Mutating a minibinder against a CRISPR-associated protein

The target is a CRISPR-associated protein from the Bacteroidota/Chlorobiota group, possibly a single domain of it.

Target sequence: MLINLSNHPSSTWSEHQLHAARCSFGEVIDIPFPEIEPEWDANQVEELAKIYLDKILAIAPENQAEPVVHLMGEYIFCFKLATMLKTNDIKVLVSTSRRQSVINNDGTKTIKFSFTRFREY

Starting binder sequence: GLEDIRERLIDVAENNGDDSDALDEAFEEELSDAGVDDLMEVFEWAAENSDGEFDDDYPQAVFVSFLLKKS

Predicted structure:
């Protein structure tokens, strides 16, 4: 089971990314990434991370191996939560990517990130 | 100091920002002597002042991964 806690809901993943996730981890479960207010201090971000740690710990089904967490988003929240997950012996992953410039049909340029693989934090 | 770390971070991002693995390797090669608190301060500045090189989740995730290795 892969818990996707990121700004990238699994409904937006490429077939390549979704296939890689299902092959390696099975079912993908989305937890919406929280909004992190820019005026919050480190303690407020840490408190939110503890709430999400508890949410993750509550999801583990009785008959499955420990969940694997895919975590991407605001870097202070991710740093604090990843530290907590590792302390609780929960595997935490990031997606790796390659950036490309794509020329749209109207002649404008778009920067596009293409998924490469999952990698441990 | 922070100015030196900032210059190195910008260089790393400009030269390696297109590939998560290249960026991770460059962080390890060029920024390993910097402390976590200094790196976070400099990265916050870079995220606010870059032309999108560090305002996407992918480069930020590479940076978080680097910080975790140092912690």
């Amino acid at each position: 089971m892969l818990i996707n806690l990121s700004n990238h809901p699994s409904s937006t993943w490429s077939e390549h990314q979704l296939h890689a996730a299902r092959c390696s981890f099975g079912e993908v479960i989305d937890i919406p990434f929280p909004e992190i207010e820019p005026e919050w201090d480190a303690n407020q971000v840490e408190e939110l991370a503890k709430i999400y740690l508890d949410k993750i710990l509550a999801i583990a089904p009785e008959n499955q191996a420990e969940p694997v967490v895919h975590l991407m988003g605001e870097y202070i929240f991710c740093f604090k939560l990843a530290t907590m997950l590792k302390t609780n012996d929960i595997k935490v992953l990031v997606s790796t990517s390659r950036r490309q410039s794509v020329i749209n049909n109207d002649g404008t340029k778009t920067i596009k990130f293409s998924f490469t693989r999952f990698r441990e934090y | 100091g922070l100015e030196d770390i900032r210059e190195r971070l910008i260089d790393v991002a400009e030269n390696n920002g297109d590939d998560s693995d290249a960026l991770d390797e460059a962080f390890e090669e060029e920024l390993s002597d910097a402390g976590v608190d200094d790196l976070m301060e400099v990265f916050e500045w870079a995220a606010e002042n870059s032309d999108g090189e560090f305002d996407d989740d992918y480069p930020q995730a590479v940076f978080v991964s680097f910080l975790l290795k140092k912690s």

Nothing here is measured in a lab: every structure and every outcome is a computed prediction.

Problem: What happens if we mutate tyrosine 58 to lysine in the binder's fourth helix?

Solution: The variant is predicted to bind far more weakly than the starting design. Tyr58 lies against the target's Met72, Ser95, Thr96, Ser97 and Phe113, and with lysine the binder cannot be placed reliably. A positive charge may be unwelcome on this partly nonpolar patch.

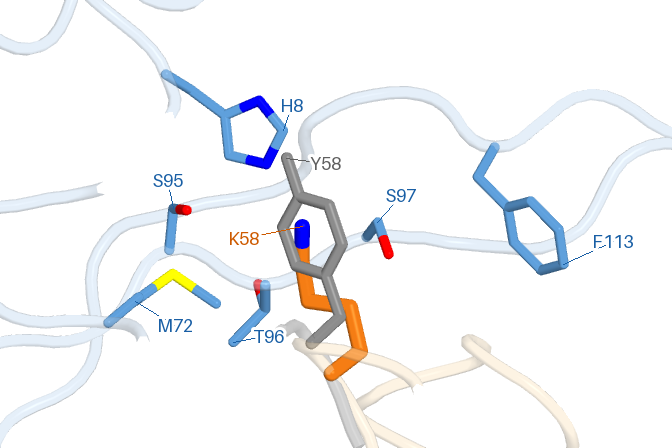
Tyrosine 58 (gray, old) to lysine (orange, new), with target His8, Met72, Ser95, Thr96, Ser97 and Phe113 in blue. Throughout, dashed lines are the polar contacts of just the one model drawn; the text counts only contacts that most of the models share.

Problem: What about serine 20 to asparagine, in the binder's second helix?

Solution: This is expected to reduce affinity sharply, so serine stays. Ser20 rests on target Thr96 and hydrogen bonds to the backbone of Ser97, partly through its own backbone. Such a close approach to a strand probably leaves little room for a larger side chain.

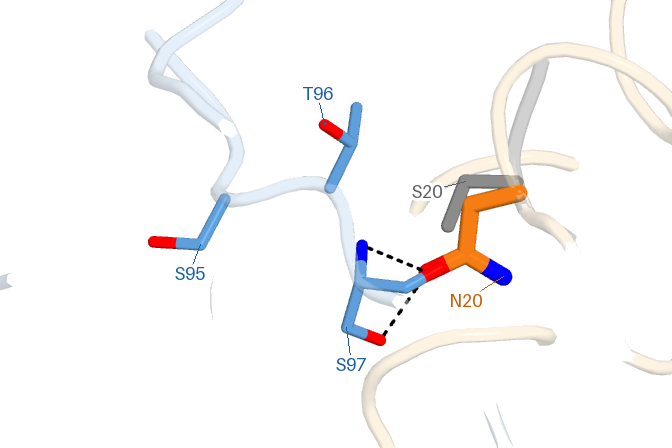
Serine 20 to asparagine, beside target Ser95, Thr96 and Ser97.

Problem: How does the binder respond to aspartate 19 to glutamate, in a loop, plus aspartate 57 to asparagine, in the fourth helix?

Solution: The modelled interaction gets much weaker, and both are dropped. Asp19 forms a salt bridge with target Arg98, while Asp57 hydrogen bonds to target Asn7 and His8. Lengthening the first or neutralizing the second could upset these polar pairings, but their effects cannot be separated.

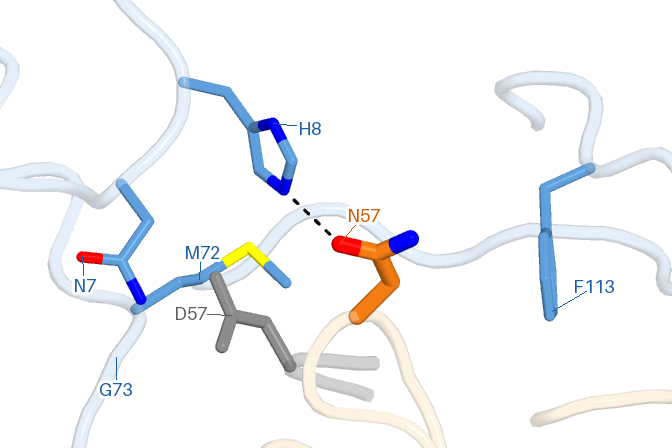
Aspartate 57 to asparagine, near target Asn7 and His8.

Problem: What comes of aspartate 57 to tyrosine with alanine 61 to phenylalanine, both in the fourth helix?

Solution: A large predicted loss leaves the starting design in place. Binder Ala61 tucks its methyl group against target Met72 and Val94, where a ring may not fit. Tyrosine also removes the carboxylate facing target Asn7 and His8, so either mutation could be responsible.

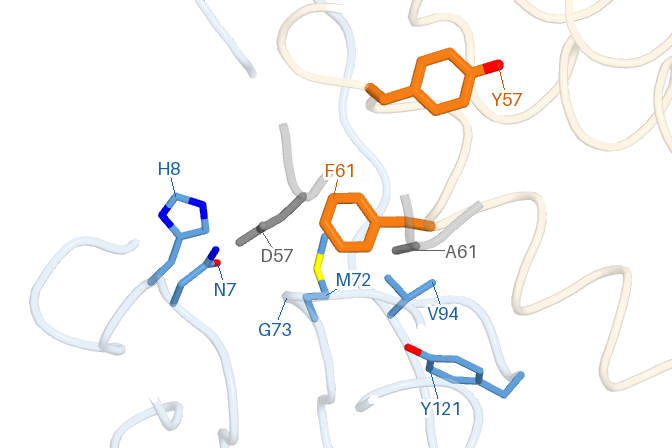
Alanine 61 to phenylalanine and aspartate 57 to tyrosine, with target Asn7, His8, Met72 and Val94.

Problem: How do glutamate 53 to aspartate, in a loop, and leucine 68 to isoleucine, in the fourth helix, fare together?

Solution: Predicted binding is about the same, and neither is kept. Glu53 only grazes target Arg99, whereas Asp53 forms a salt bridge with it. Ile68 retains leucine's contacts with target Phe79 and Tyr121 but trades Ala82 and Thr83 for Lys86, and binder Phe63 loses target Tyr75. These shifts may cancel out, or may each matter little.

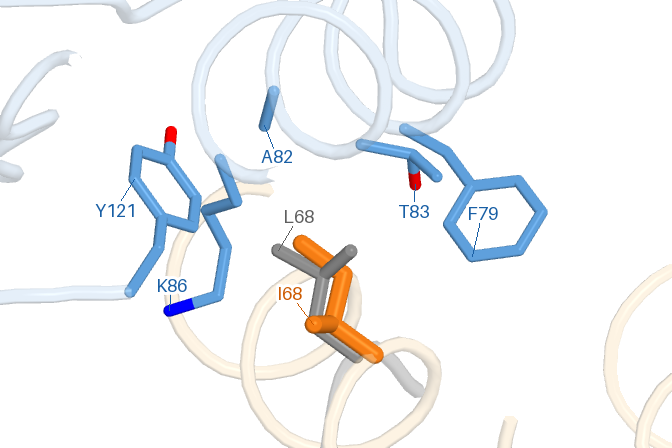
Leucine 68 to isoleucine, among target Phe79, Ala82, Thr83, Lys86 and Tyr121.

Problem: What if the second helix takes serine 20 to tyrosine and aspartate 21 to glutamate?

Solution: The modelled interface deteriorates severely, and the pair is discarded. Asp21 forms salt bridges with target Arg117 and Arg119, and glutamate would carry that charge farther out. Tyrosine may crowd the target strand at Ser97, as suspected for asparagine, though neither mutation is isolated here.

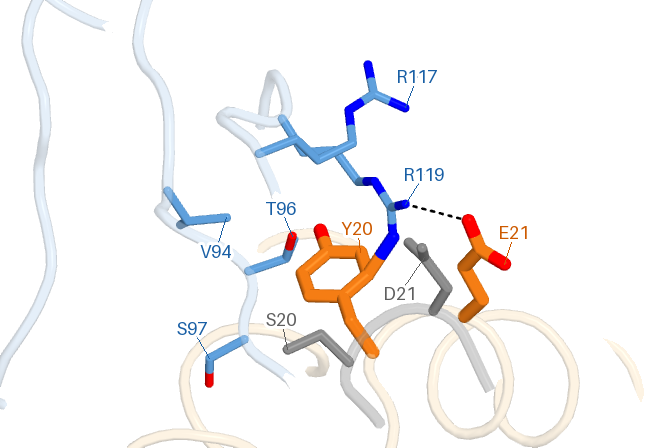
Serine 20 to tyrosine and aspartate 21 to glutamate, with target Thr96, Ser97, Arg117 and Arg119.

Problem: What is the effect of glutamate 53 to isoleucine combined with leucine 67 to lysine, near the binder's end?

Solution: Expected affinity falls steeply, so the starting design stands. Glu53 has only a marginal contact with target Arg99, but Leu67 leans on target Phe79. Putting a charge into that hydrophobic contact is a plausible cause, although the isoleucine may contribute.

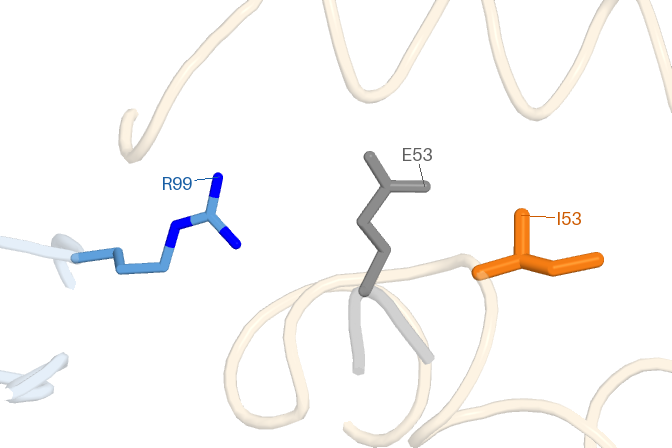
Glutamate 53 to isoleucine, overlaid on the earlier design's pose near target Arg99.

Problem: What does glutamate 44 to asparagine do in the binder's third helix?

Solution: The modelled interaction is essentially unchanged, and glutamate stays. Glu44 hardly reaches target Tyr75, while Asn44 both sits against it and hydrogen bonds to it. The new bond may simply replace one to water, for little net benefit.

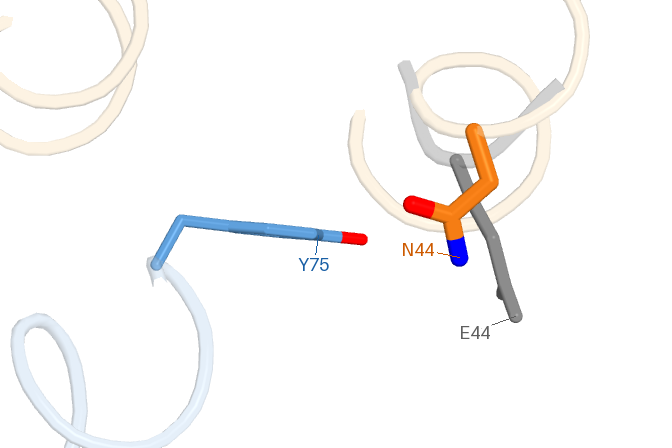
Glutamate 44 to asparagine, beside target Tyr75.

Problem: What about glycine 17 to glutamine, in a loop, with alanine 47 to glutamine, in the third helix?

Solution: This variant is predicted to bind more tightly and becomes the best design so far. Gln17 lies against target Arg99, which glycine only brushes, and Gln47 reaches target Tyr75, where alanine has no lasting contact. Binder Met40 and Gln60 gain hydrogen bonds to Tyr75, and Met40 meets target Ile76, while binder Asp18 and Asp19 lose their salt bridges to target Arg99 and Arg98. Fuller coverage of Tyr75 may explain the gain, but neither glutamine can be credited alone.

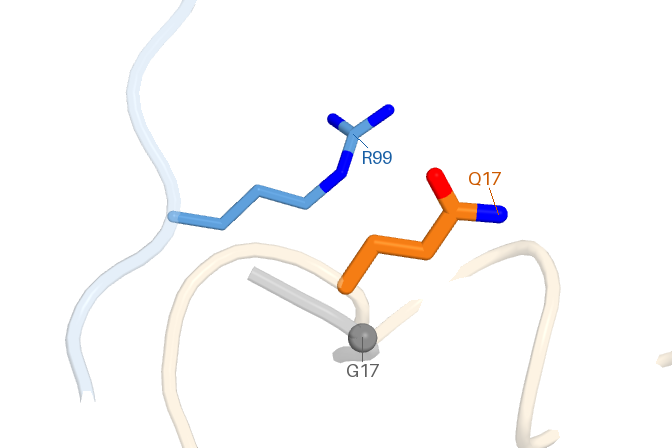
Glycine 17 to glutamine, beside target Arg99.

Problem: On this new background, what follows from aspartate 19 to phenylalanine and glutamate 44 to isoleucine?

Solution: The predicted loss is large, and neither carries forward. Asp19 still touches target Arg98, and Glu44 skims target Tyr75. Replacing both acids with hydrophobic residues may cost attraction to the arginine-rich target surface, but there is no trustworthy arrangement of the variant to inspect.

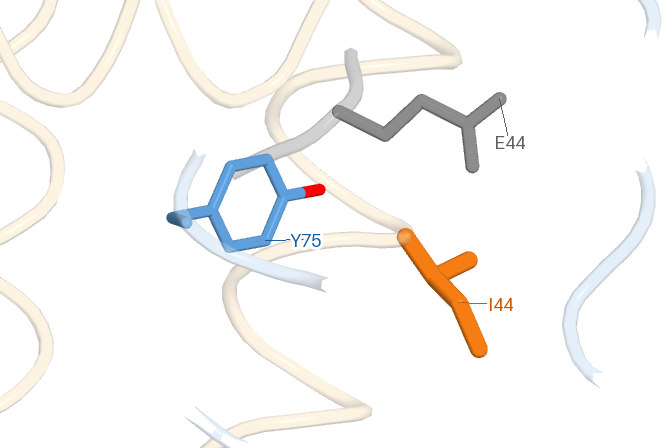
Glutamate 44 to isoleucine, overlaid on the earlier design's pose near target Tyr75.

Problem: How does methionine 40 to alanine, in the third helix, affect the binder?

Solution: It is expected to reduce affinity greatly, so methionine remains. Met40 has a backbone hydrogen bond with target Tyr75 and nestles against Ile76 and Phe79. Alanine is probably too short to cover that hydrophobic stretch of the target's helix.

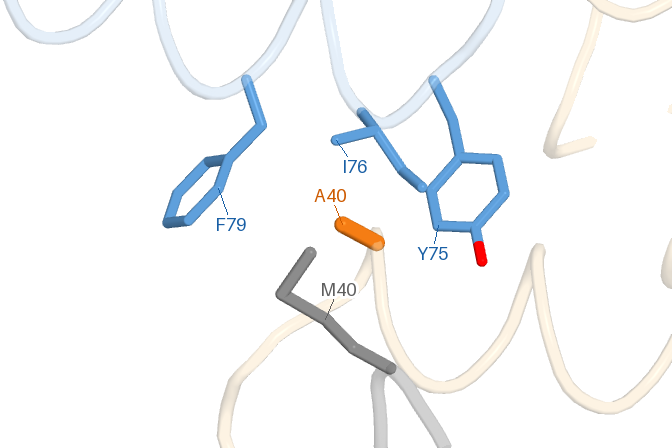
Methionine 40 to alanine, overlaid on the earlier design's pose with target Tyr75, Ile76 and Phe79.

Problem: What if aspartate 21 to glutamate is paired with alanine 61 to glycine?

Solution: Predicted binding is far weaker, and both are set aside. Glycine removes the methyl group touching target Met72 and Val94, and it tends to destabilize helices. Glutamate may misalign the salt bridges to target Arg117 and Arg119, but both of its losses come with a second mutation, so its role is uncertain.

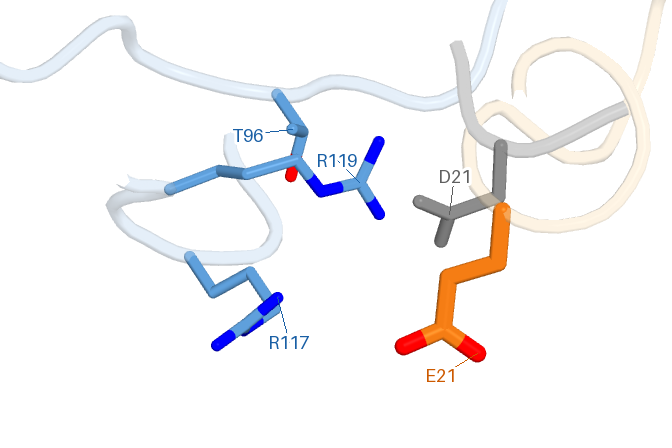
Aspartate 21 to glutamate, with target Thr96, Arg117 and Arg119.

Problem: What happens with serine 65 to isoleucine, in the fourth helix?

Solution: The modelled interface deteriorates markedly, and serine is retained. Ser65 sits against target Tyr121. Isoleucine is branched, bulkier and has no hydroxyl, so it may crowd a spot suited to a small polar residue.

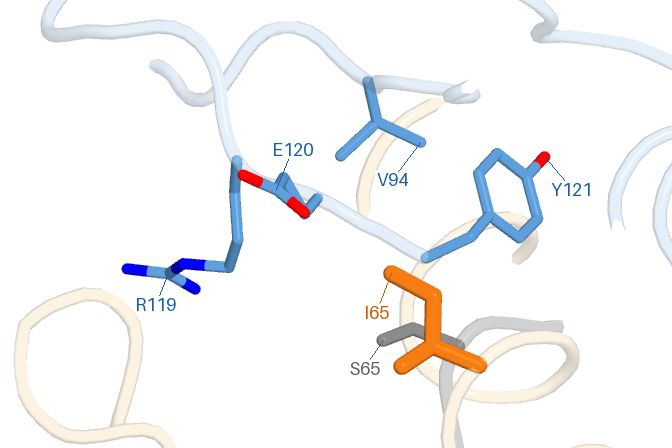
Serine 65 to isoleucine, among target Val94, Arg119, Glu120 and Tyr121.

Problem: What does aspartate 24 to leucine do in the second helix?

Solution: It is expected to enhance affinity and joins the best design so far. Both side chains only graze target Arg119, so the local contacts do not explain the gain. Elsewhere, binder Asp18 and Asp19 recover their salt bridges to target Arg99 and Arg98, while binder Gln17 and Asp57 stop packing against target Arg99 and His8, respectively. Leucine favors helices and may help indirectly.

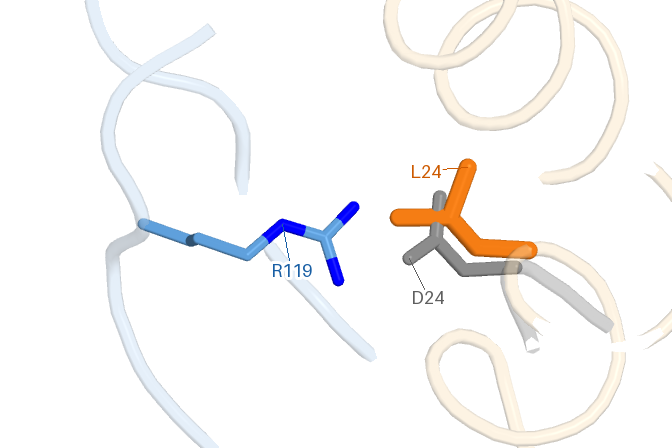
Aspartate 24 to leucine, near target Arg119.

Problem: How does the fourth helix respond to tyrosine 58 to asparagine together with valine 62 to glutamate?

Solution: The modelled interaction gets stronger, and both mutations are kept. Val62 has no stable target contact, but Glu62 forms a salt bridge with target Arg119. Asn58 gives up tyrosine's broad packing and just brushes target Met72 and Ser97. The binder also loses one hydrogen bond from Ser20 to target Ser97, another from Asp57 to target Asn7, and Leu68's contact with target Ala82.

The new salt bridge may outweigh all this, although it is not tested alone. The ring at 58 is dispensable here, which suggests that the earlier loss owes something to lysine itself, or to the absence of Glu62.

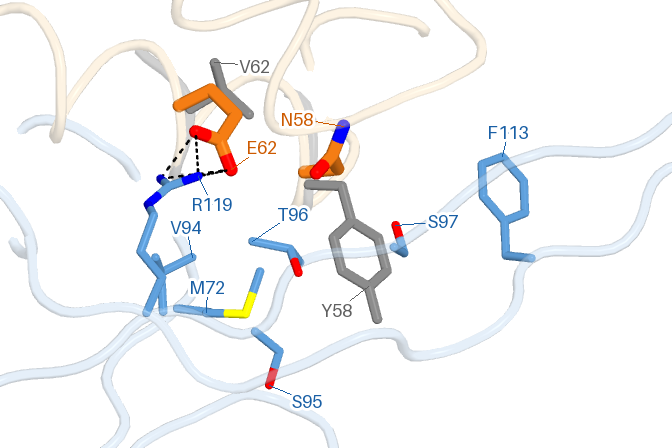
Tyrosine 58 to asparagine and valine 62 to glutamate, with target Met72, Ser97, Phe113 and Arg119.

Problem: What about glutamate 29 to arginine, in the second helix, with aspartate 56 to glutamate, in a loop?

Solution: A large predicted loss rules out the pair. Neither original residue has a steady target contact in the best design so far, so contacts offer no explanation. The charge reversal at 29 might weaken attraction to the target's arginines.

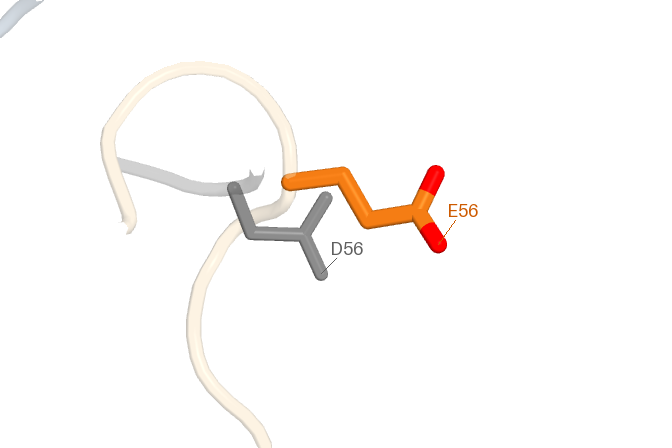
Aspartate 56 to glutamate, with no target residue close enough to draw.

Problem: What if the third helix takes methionine 40 to tyrosine and glutamine 47 to phenylalanine?

Solution: The variant is predicted to bind much more weakly and is not kept. Met40 now lies against target Tyr75 and Phe79, and Gln47 against Tyr75. Rigid rings may fit around these aromatic residues less easily than flexible chains do, though either mutation could dominate.

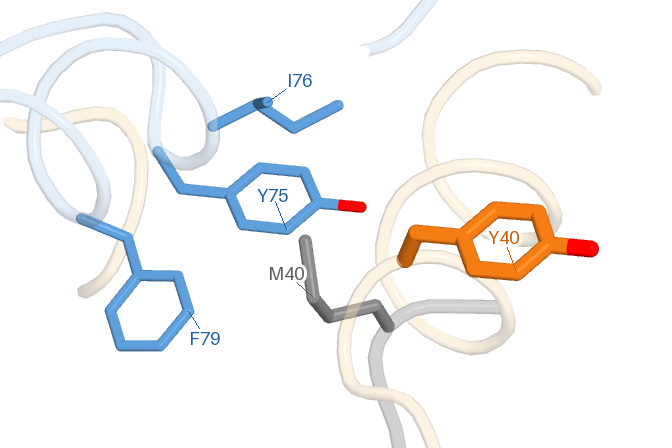
Methionine 40 to tyrosine, overlaid on the earlier design's pose with target Tyr75, Ile76 and Phe79.

Problem: What is the effect of aspartate 55 to lysine, in the loop before the fourth helix?

Solution: The modelled interaction gets far weaker, so aspartate stays. Neither residue contacts the target consistently, but binder Ser65 loses a hydrogen bond to target Arg119. That hardly explains so large a drop, and the reversed charge may act at a distance or disturb the loop.

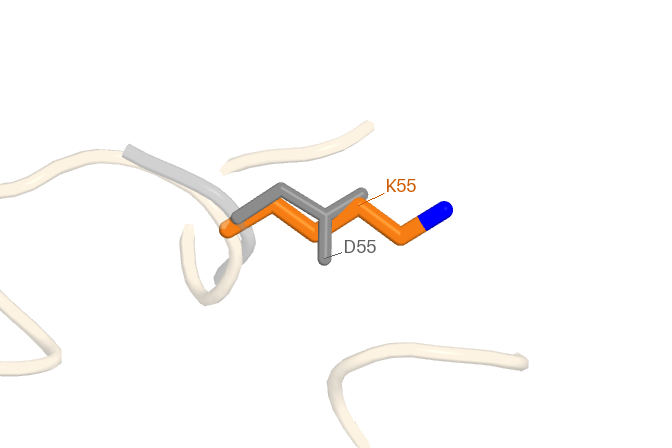
Aspartate 55 to lysine, with no target residue near enough to show.

The best design overall carries glycine 17 to glutamine, aspartate 24 to leucine, alanine 47 to glutamine, tyrosine 58 to asparagine and valine 62 to glutamate. It is predicted to bind far more tightly than the starting design, and its interface is modelled with confidence.

Final binder sequence: GLEDIRERLIDVAENNQDDSDALLEAFEEELSDAGVDDLMEVFEWAQENSDGEFDDDNPQAEFVSFLLKKS

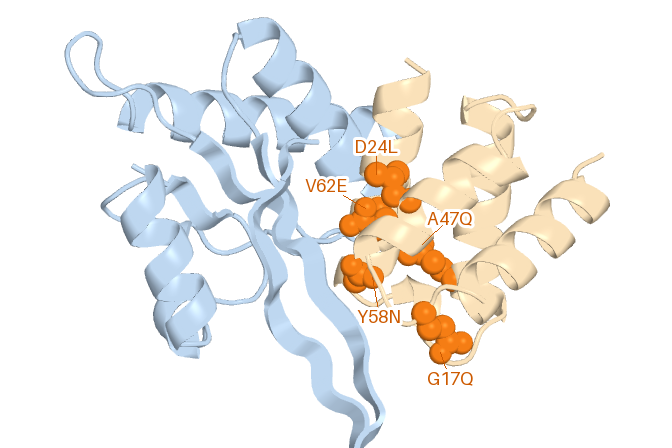
The whole final complex, with the target pale blue, the binder pale orange and side chains that differ from the start as orange spheres.

Against this target, the predictions favor acidic side chains facing the arginines on its strands. Binder Asp18 pairs with target Arg99, Asp19 with Arg98, Asp21 with Arg117 and Arg119, and Glu62 with Arg119. Hydrogen bonds complete this polar side, with a small serine at binder position 20 meeting the backbone of target Ser97, and binder Asp57 meeting target His8.

Along the target's helix, they favor hydrophobic coverage edged with glutamines. Binder Met40, Phe43, Gln47, Gln60, Phe63 and Val64 surround target Tyr75, while binder Val36, Met40, Val64, Leu67 and Leu68 cover target Phe79. Position 40 appears to need a long, flexible side chain, whereas alanine at 61 and serine at 65 suit their spots by target Val94 and Arg119.

The predictions argue against enlarging the binder's Ser20 or Ser65, trimming Met40, or adding positive charge, since every variant with a new lysine or arginine shows a large predicted loss. Changes at 21, 57 and 61 also call for caution, though that evidence comes only from paired mutations.